# Side-chain swaps in an antibody against a Clostridium nucleotide pyrophosphohydrolase

Target nucleotide pyrophosphohydrolase, possibly a single domain: MLGDAIDKLAEYGDETYWRHYVKSSASDLVHLLSKTKEEKKSGKILESADRENFVELLADLIISADALSVSCGLDDSVSKEIKIRLKNI

Starting antibody Fv: VH: QVQLQQPGSELVRPGASVKLSCKASGYDILIWDTHWVKQRPGQGLEWIGNIDAETGKINYNEKFKRKATLTVDTSSNTAYMELSSLTSEDSAVYFCTVHDSYYWGQGTSVTVSS VL: DVVMTQTPLSLPVSLGDQASISCRSSQSLDYIFGDGRLHWYLQKPGQSPKLLIYKDSFRASGVPDRFSGSGSGTDFTLKISRVEAEDLGVYFCSQESFSSSTFGGGTKLEIK

Structure prediction before any mutation:
Amino acid sequence: MLGDAIDKLAEYGDETYWRHYVKSSASDLVHLLSKTKEEKKSGKILESADRENFVELLADLIISADALSVSCGLDDSVSKEIKIRLKNI
Amino acid sequence: QVQLQQPGSELVRPGASVKLSCKASGYDILIWDTHWVKQRPGQGLEWIGNIDAETGKINYNEKFKRKATLTVDTSSNTAYMELSSLTSEDSAVYFCTVHDSYYWGQGTSVTVSS
Amino acid sequence: DVVMTQTPLSLPVSLGDQASISCRSSQSLDYIFGDGRLHWYLQKPGQSPKLLIYKDSFRASGVPDRFSGSGSGTDFTLKISRVEAEDLGVYFCSQESFSSSTFGGGTKLEIK
Repeated sequence: MLGDAIDKLAEYGDETYWRHYVKSSASDLVHLLSKTKEEKKSGKILESADRENFVELLADLIISADALSVSCGLDDSVSKEIKIRLKNI
Repeated sequence: QVQLQQPGSELVRPGASVKLSCKASGYDILIWDTHWVKQRPGQGLEWIGNIDAETGKINYNEKFKRKATLTVDTSSNTAYMELSSLTSEDSAVYFCTVHDSYYWGQGTSVTVSS
Repeated sequence: DVVMTQTPLSLPVSLGDQASISCRSSQSLDYIFGDGRLHWYLQKPGQSPKLLIYKDSFRASGVPDRFSGSGSGTDFTLKISRVEAEDLGVYFCSQESFSSSTFGGGTKLEIK
């Protein structure tokens, strides 16, 4: 999770607000991925003319997902699950 | 592929009501709020309102609050807008749109004629 | 309520010209704390609007690179570096909040 700044950000809206932003961020990323595949044979992000836009959209998704977890009271449970999965790598 | 299907046209009489459909395919209507937009001939776009099919929450533009009624039928994956007490001012093309207006239906042309 | 003000209302051009369309919001558009960013659409006669630019500057699928969006806060610009015949029509900006959506008044791009 992204620390105390996300806790403050999550207070700007309720669960419904952050669900909207997760949906929006994910949809925007899917559209950019589809665009990249249509424009490049490889479909690779690094070869995309829009690669810096991917940075912004990925950050948007991560931030909004973390804010949603906080707004739902799930942030500790999500953090534990992430740590469990990464420990076995 | 995301698509929004709307009937092409509706001819209605003054004082009547009409119920316009917007059938979604390629996604579940629960995912995105469905928005409705009015465009009179040669005019700009005017937002009517939106409906969140998951929560049932509806927001109306105050101008349309007594004119439009938004509903959804999740079993048919279809959003509806009912326009009541029709006048000539209601003659327009009505679009449905989703995902921050990324996807648009083709619009239904409503003609209110005596 | 966010008011979107678009200028000019009509933009006559010759093919090959650069075109620039302005959209100004009555409030700052703040993606992190507020609702949606600015989008640009082209509407040709008898058609629904078609997305050109979303989130201020991202080109939608199939949109040529002669279209670019820029701006932040309250001032946004759509530029077309070399106008082609297929670019003629009415351009709209929009923003979408959690509870509402607002469109600019439109700019008609037409031949001189």

The site is largely helical. It offers nonpolar and aromatic side chains (L9, Y17, Y21, L57), acids (D28, E56, D60), bases (R19, K23, K35) and polar groups (S24, S27, H31). Numbering is sequential along each chain. All structures and binding effects are computational predictions, with no experimental measurements behind them.

## Heavy-chain L30->Y / light-chain I32->S

For heavy-chain L30->Y / light-chain I32->S, the model expects binding to hold. Position 30 loses a backbone hydrogen bond to target K23, and position 32 stops grazing target L9. Gains elsewhere, including heavy-chain W32 against target K23, may compensate. The starting design remains the incumbent, the best so far.

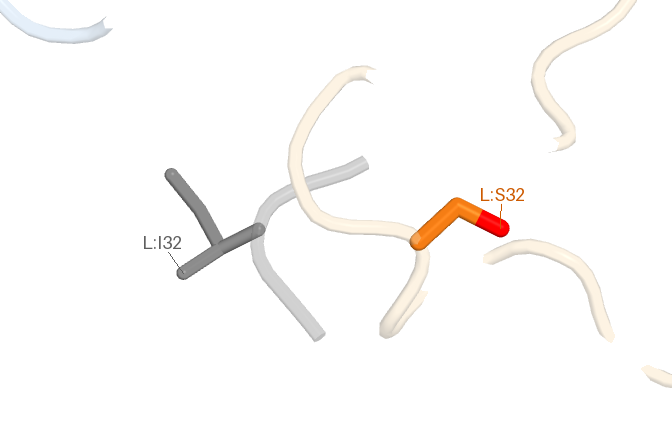
Light-chain I32->S, with the old binder overlaid on the new pose, shows the old side chain gray and the new orange; target residues, otherwise blue, are too distant to draw. Here and below, any dashes link polar atoms that lie close in one sampled model; the discussion ignores those that don't recur across predictions.

## Light-chain R37->I / A60->S

Our model suggests that light-chain R37->I / A60->S scarcely affects recognition of the target. Isoleucine gives up a marginal contact with target D60, while serine's hydroxyl gains a hydrogen bond to target H31. Neither swap is kept.

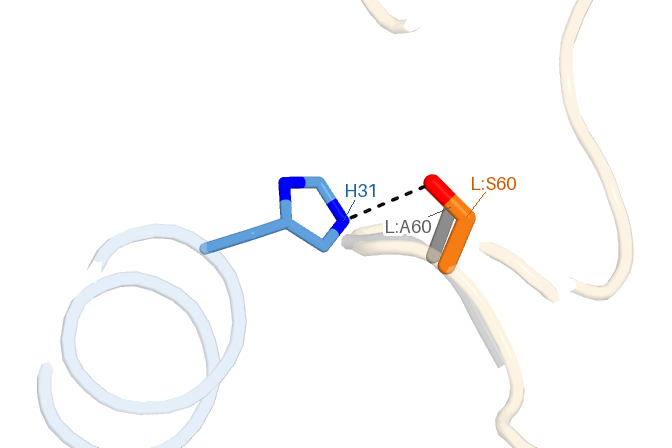
Light-chain A60->S beside target H31.

## Light-chain Y54->M / S61->N

When light-chain Y54->M / S61->N enters the incumbent, predicted binding declines. The original tyrosine rests against target D28, and the serine touches target K35 and hydrogen-bonds to E38. Disturbing either could matter, but this discarded variant cannot be placed reliably.

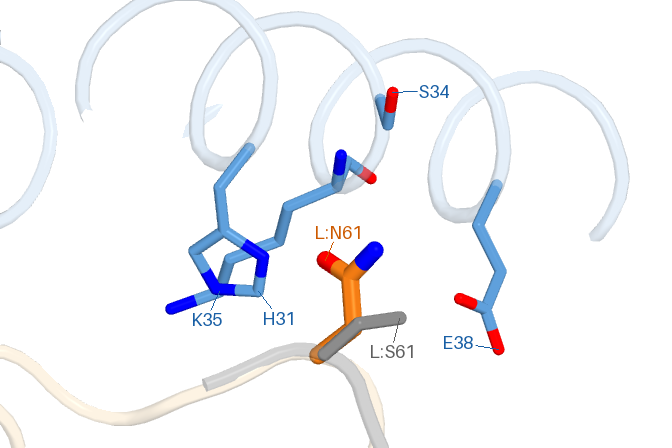
Light-chain S61->N near target H31, S34, K35 and E38.

## Heavy-chain H99->Y / light-chain Y31->D

Carrying heavy-chain H99->Y / light-chain Y31->D, the binder is predicted to attach more firmly. At 99, histidine's hydrogen bond to target S27 goes, but the larger ring spans both S27 and H31. At light-chain 31, aspartate hydrogen-bonds to target Y21, replacing a backbone bond. Either change may help, and both enter the incumbent.

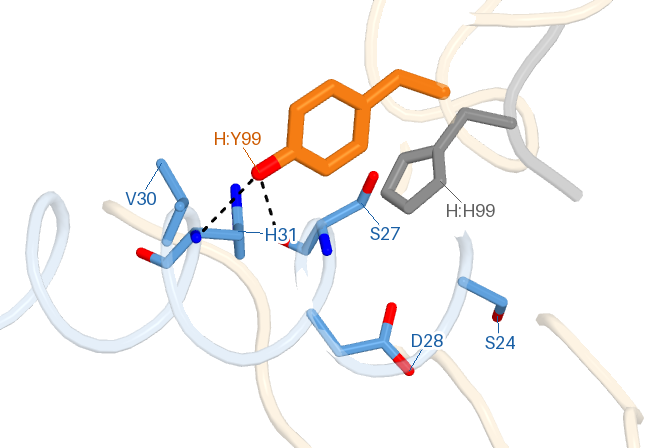
Heavy-chain H99->Y near target S27, D28 and H31.

## Light-chain R37->S / F58->L

For predicted binding, light-chain R37->S / F58->L is harmful. The incumbent's arginine now hydrogen-bonds to target S24, and its phenylalanine covers target N53, E56 and L57. Smaller side chains may fall short of these partners, although the new pose is uncertain. The incumbent stands.

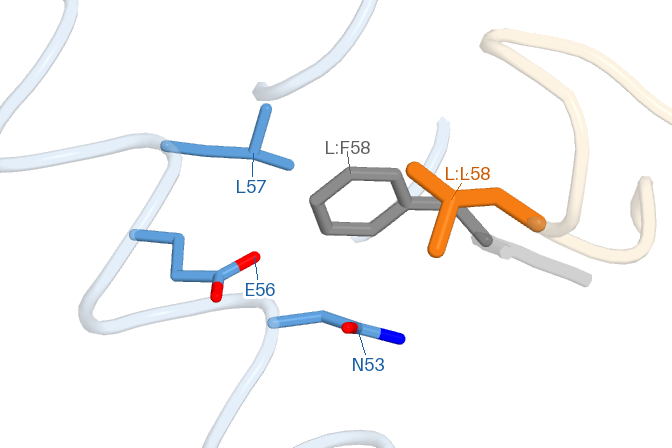
Light-chain F58->L near target N53, E56 and L57.

## Heavy-chain I31->M / Y99->M / Y102->E

For heavy-chain I31->M / Y99->M / Y102->E, the model expects binding to fall sharply. The isoleucine only brushes target K23, but both tyrosines lie against target H31, and Y102 hydrogen-bonds to target D28. Removing two rings and putting an acid near D28 are plausible costs, with no dependable pose to confirm them. The variant is dropped.

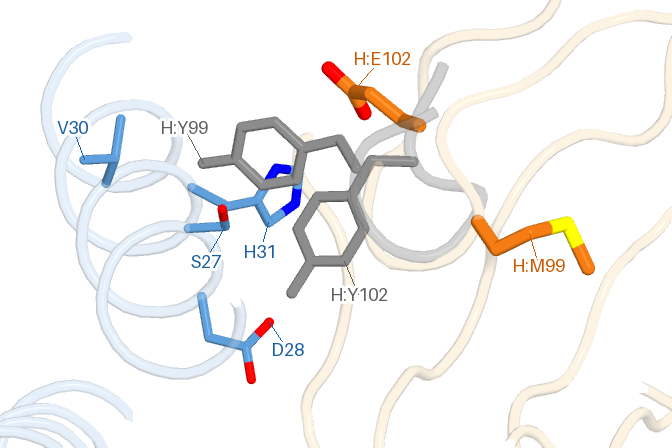
Heavy-chain Y99->M / Y102->E overlaid on the earlier pose, near target S27, D28 and H31.

## Light-chain I32->T / F98->R

Our model suggests that light-chain I32->T / F98->R greatly hinders recognition. In the incumbent, the isoleucine now meets target L9 and Y12, while the phenylalanine nestles among target Y17, H20, Y21 and S24. Polar replacements probably suit these ring-rich surfaces poorly, though their contacts are unresolved. Neither is kept.

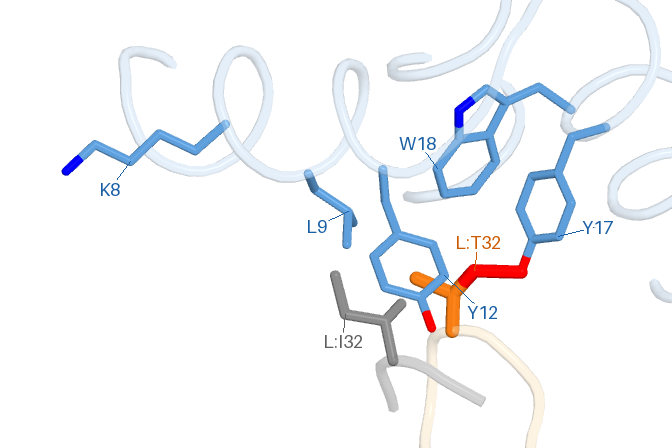
Light-chain I32->T near target L9, Y12, Y17 and W18.

## Light-chain D35->N / R59->Q

When light-chain D35->N / R59->Q is introduced, predicted binding holds steady. Asparagine removes a negative charge near target E56 and D60 and hydrogen-bonds to Y21 and D60. Glutamine removes a positive charge near target K35, but forfeits a backbone bond there and a salt bridge to target E47. These effects may cancel, and the incumbent stays.

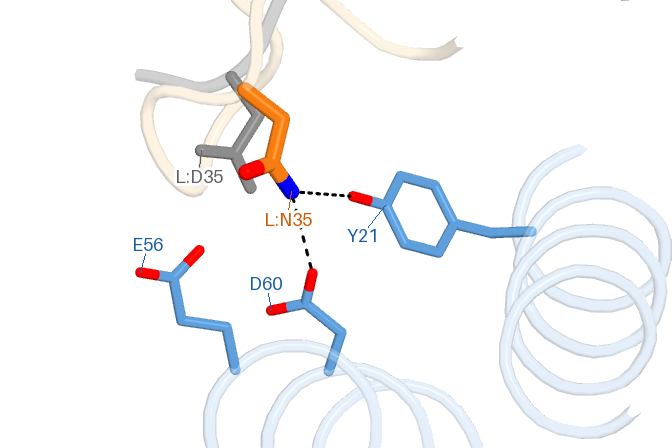
Light-chain D35->N near target Y21, E56 and D60.

## Light-chain R37->T / S61->D / F98->N

Carrying light-chain R37->T / S61->D / F98->N, the binder is expected to attach far less firmly. The swaps remove the arginine bonded to target S24, alter a contact with target K35, and take away the ring beside target Y17, H20 and Y21. Lost aromatic packing is again a suspect, but this rejected variant has no trustworthy pose.

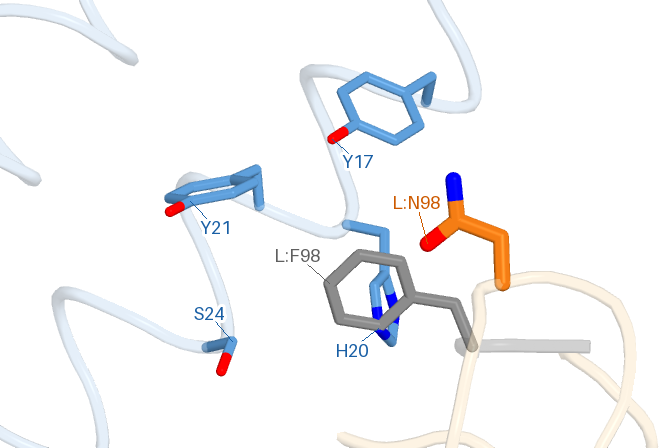
Light-chain F98->N near target Y17, H20, Y21 and S24.

## Heavy-chain Y99->D / light-chain I32->T / A60->R

For modelled binding, heavy-chain Y99->D / light-chain I32->T / A60->R is very harmful. Aspartate replaces the ring against target S27 and H31, and threonine brings polarity toward target L9 and Y12. Arginine replaces an alanine that grazes target K35, possibly adding repulsion. The new geometry is uncertain, and the incumbent stands.

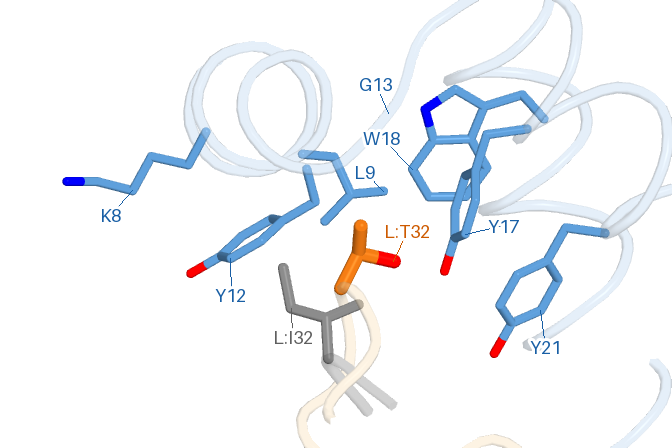
Light-chain I32->T near target L9, Y12, W18 and Y21.

## Heavy-chain Y102->L / light-chain F33->L / F58->Y

For heavy-chain Y102->L / light-chain F33->L / F58->Y, the model expects binding to rise. Heavy-chain L102 keeps target H31 but releases D28. Light-chain L33 keeps target L9, Y21 and I63 while trading W18 for D60. Light-chain Y58 still covers target N53 and L57, and its added hydroxyl suits the new hydrogen bond to target E56. Their contributions cannot be separated, and all three carry forward.

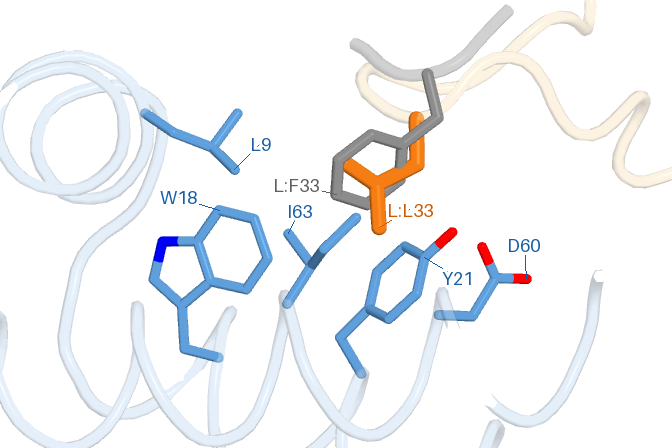
Light-chain F33->L near target L9, W18, Y21, D60 and I63.

## Heavy-chain D100->Y / light-chain I32->P

Our model suggests that heavy-chain D100->Y / light-chain I32->P enhances recognition. The incumbent's aspartate has no stable partner, whereas tyrosine lies against target D28 and hydrogen-bonds to it and S24. Proline retains target L9 and Y12, exchanges W18 for Y17, and may stiffen its loop. This variant becomes the incumbent.

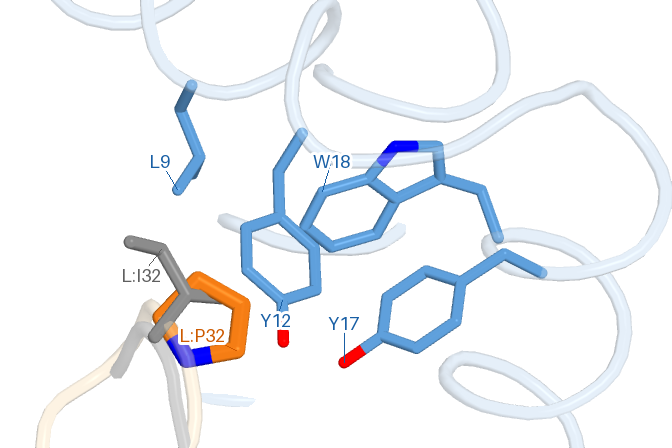
Light-chain I32->P near target L9, Y12, Y17 and W18.

## Heavy-chain D52->L / Y99->H / light-chain L33->D

When heavy-chain D52->L / Y99->H / light-chain L33->D is introduced, predicted binding declines steeply. Heavy-chain D52 hardly reaches target H20, but heavy-chain Y99 now hydrogen-bonds to target S27 and D28. Aspartate at light-chain 33 would put charge into a mostly nonpolar patch beside target D60, a likely penalty, though no reliable pose emerges. The variant is discarded.

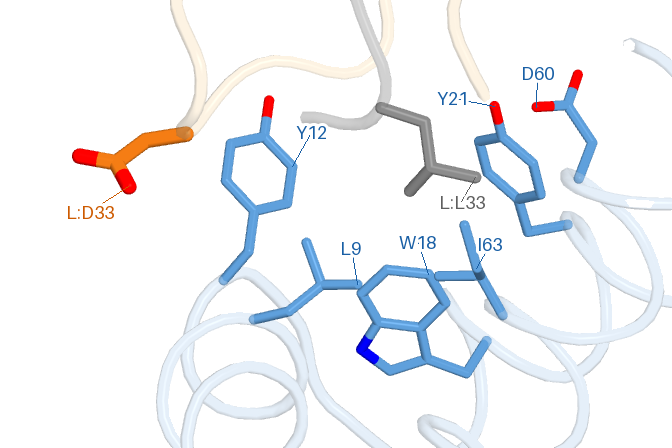
Light-chain L33->D overlaid on the earlier pose, near target L9, W18, Y21, D60 and I63.

## Heavy-chain Y99->H / light-chain P32->I / R37->Y

Carrying heavy-chain Y99->H / light-chain P32->I / R37->Y, the binder is predicted to attach much less firmly. Histidine keeps a hydrogen bond to target D28 but loses those to the backbone of S27 and D28, perhaps for lack of reach. Isoleucine loses target Y17, and position 37 remains peripheral. The incumbent stays.

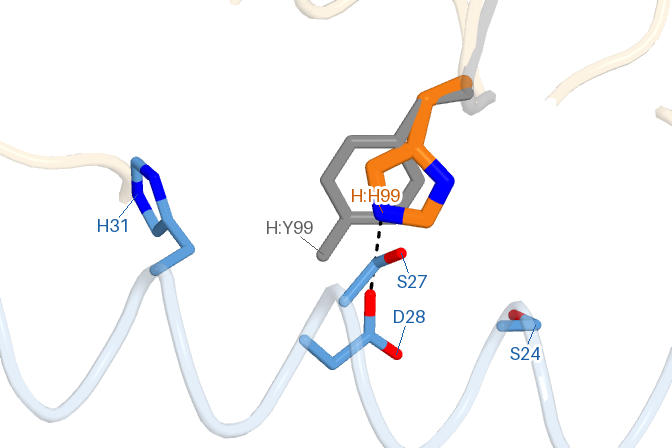
Heavy-chain Y99->H near target S24, S27, D28 and H31.

## Heavy-chain D33->L / light-chain R37->F

For predicted binding, heavy-chain D33->L / light-chain R37->F is severely harmful. Leucine touches target H20 but cannot reproduce aspartate's hydrogen bond, and phenylalanine loses arginine's faint contacts with target Y21 and S24. Light-chain D31 and heavy-chain Y100 also lose their bonds to those two residues, respectively, suggesting a wider disturbance. Neither swap is kept.

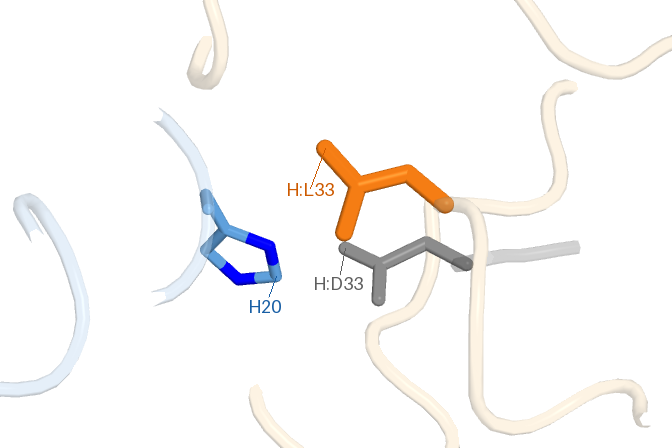
Heavy-chain D33->L beside target H20.

## Heavy-chain Y99->G / light-chain R37->Q

For heavy-chain Y99->G / light-chain R37->Q, the model expects binding to fall greatly. Glycine surrenders tyrosine's packing and hydrogen bonds at target S27 and D28, while glutamine loses only glancing contacts. The missing tyrosine is the likelier cause, though it is not tested alone. The incumbent stands.

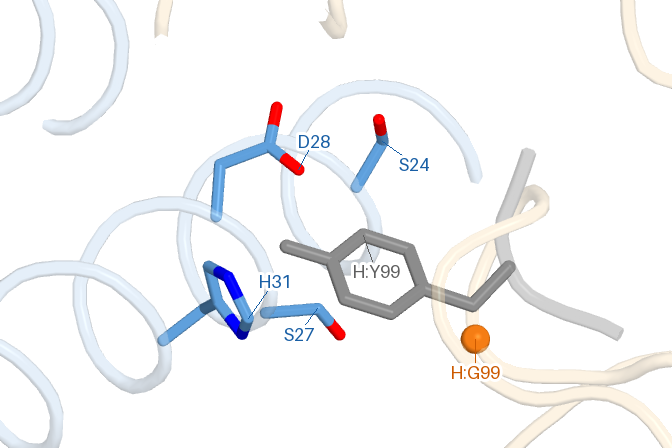
Heavy-chain Y99->G near target S24, S27, D28 and H31.

## What this target wants

The best design carries heavy-chain H99->Y / D100->Y / Y102->L and light-chain Y31->D / I32->P / F33->L / F58->Y. Its interface is confidently modelled, and it is predicted to bind far better than the start.

Final sequence: VH: QVQLQQPGSELVRPGASVKLSCKASGYDILIWDTHWVKQRPGQGLEWIGNIDAETGKINYNEKFKRKATLTVDTSSNTAYMELSSLTSEDSAVYFCTVYYSLYWGQGTSVTVSS VL: DVVMTQTPLSLPVSLGDQASISCRSSQSLDDPLGDGRLHWYLQKPGQSPKLLIYKDSYRASGVPDRFSGSGSGTDFTLKISRVEAEDLGVYFCSQESFSSSTFGGGTKLEIK

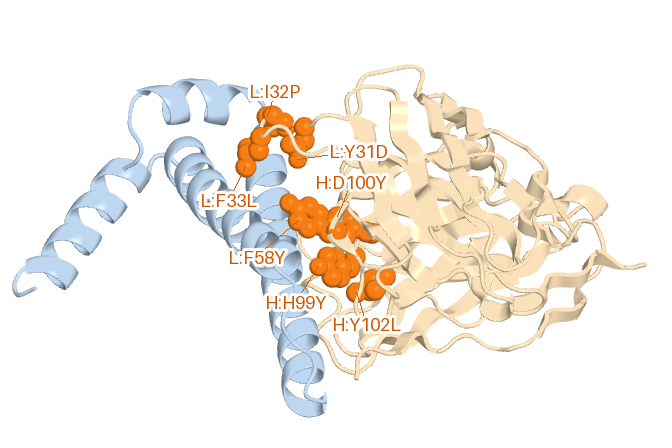
The final complex, with the target pale blue, the binder pale orange and changed side chains as orange spheres.

On the heavy chain, the predictions favor tyrosines at 99 and 100, combining packing with hydrogen bonds around target S24, S27 and D28. Leucine at 102 suffices against target H31, and aspartate at 33 supplies a bond to target H20.

On the light chain, they favor compact nonpolar residues at 32 and 33 around target L9, and an aromatic ring at 98 against target Y17, H20 and Y21. Aspartate at 31 partners target Y21, and tyrosine at 58 partners target E56. The salt bridges from heavy-chain E54 and light-chain K55 persist, though no swap tests them.

The predictions argue against shrinking heavy-chain Y99, adding acids near target D28 or D60, and placing polar groups on the nonpolar patches. Because every variant combines swaps, each of these preferences remains an inference.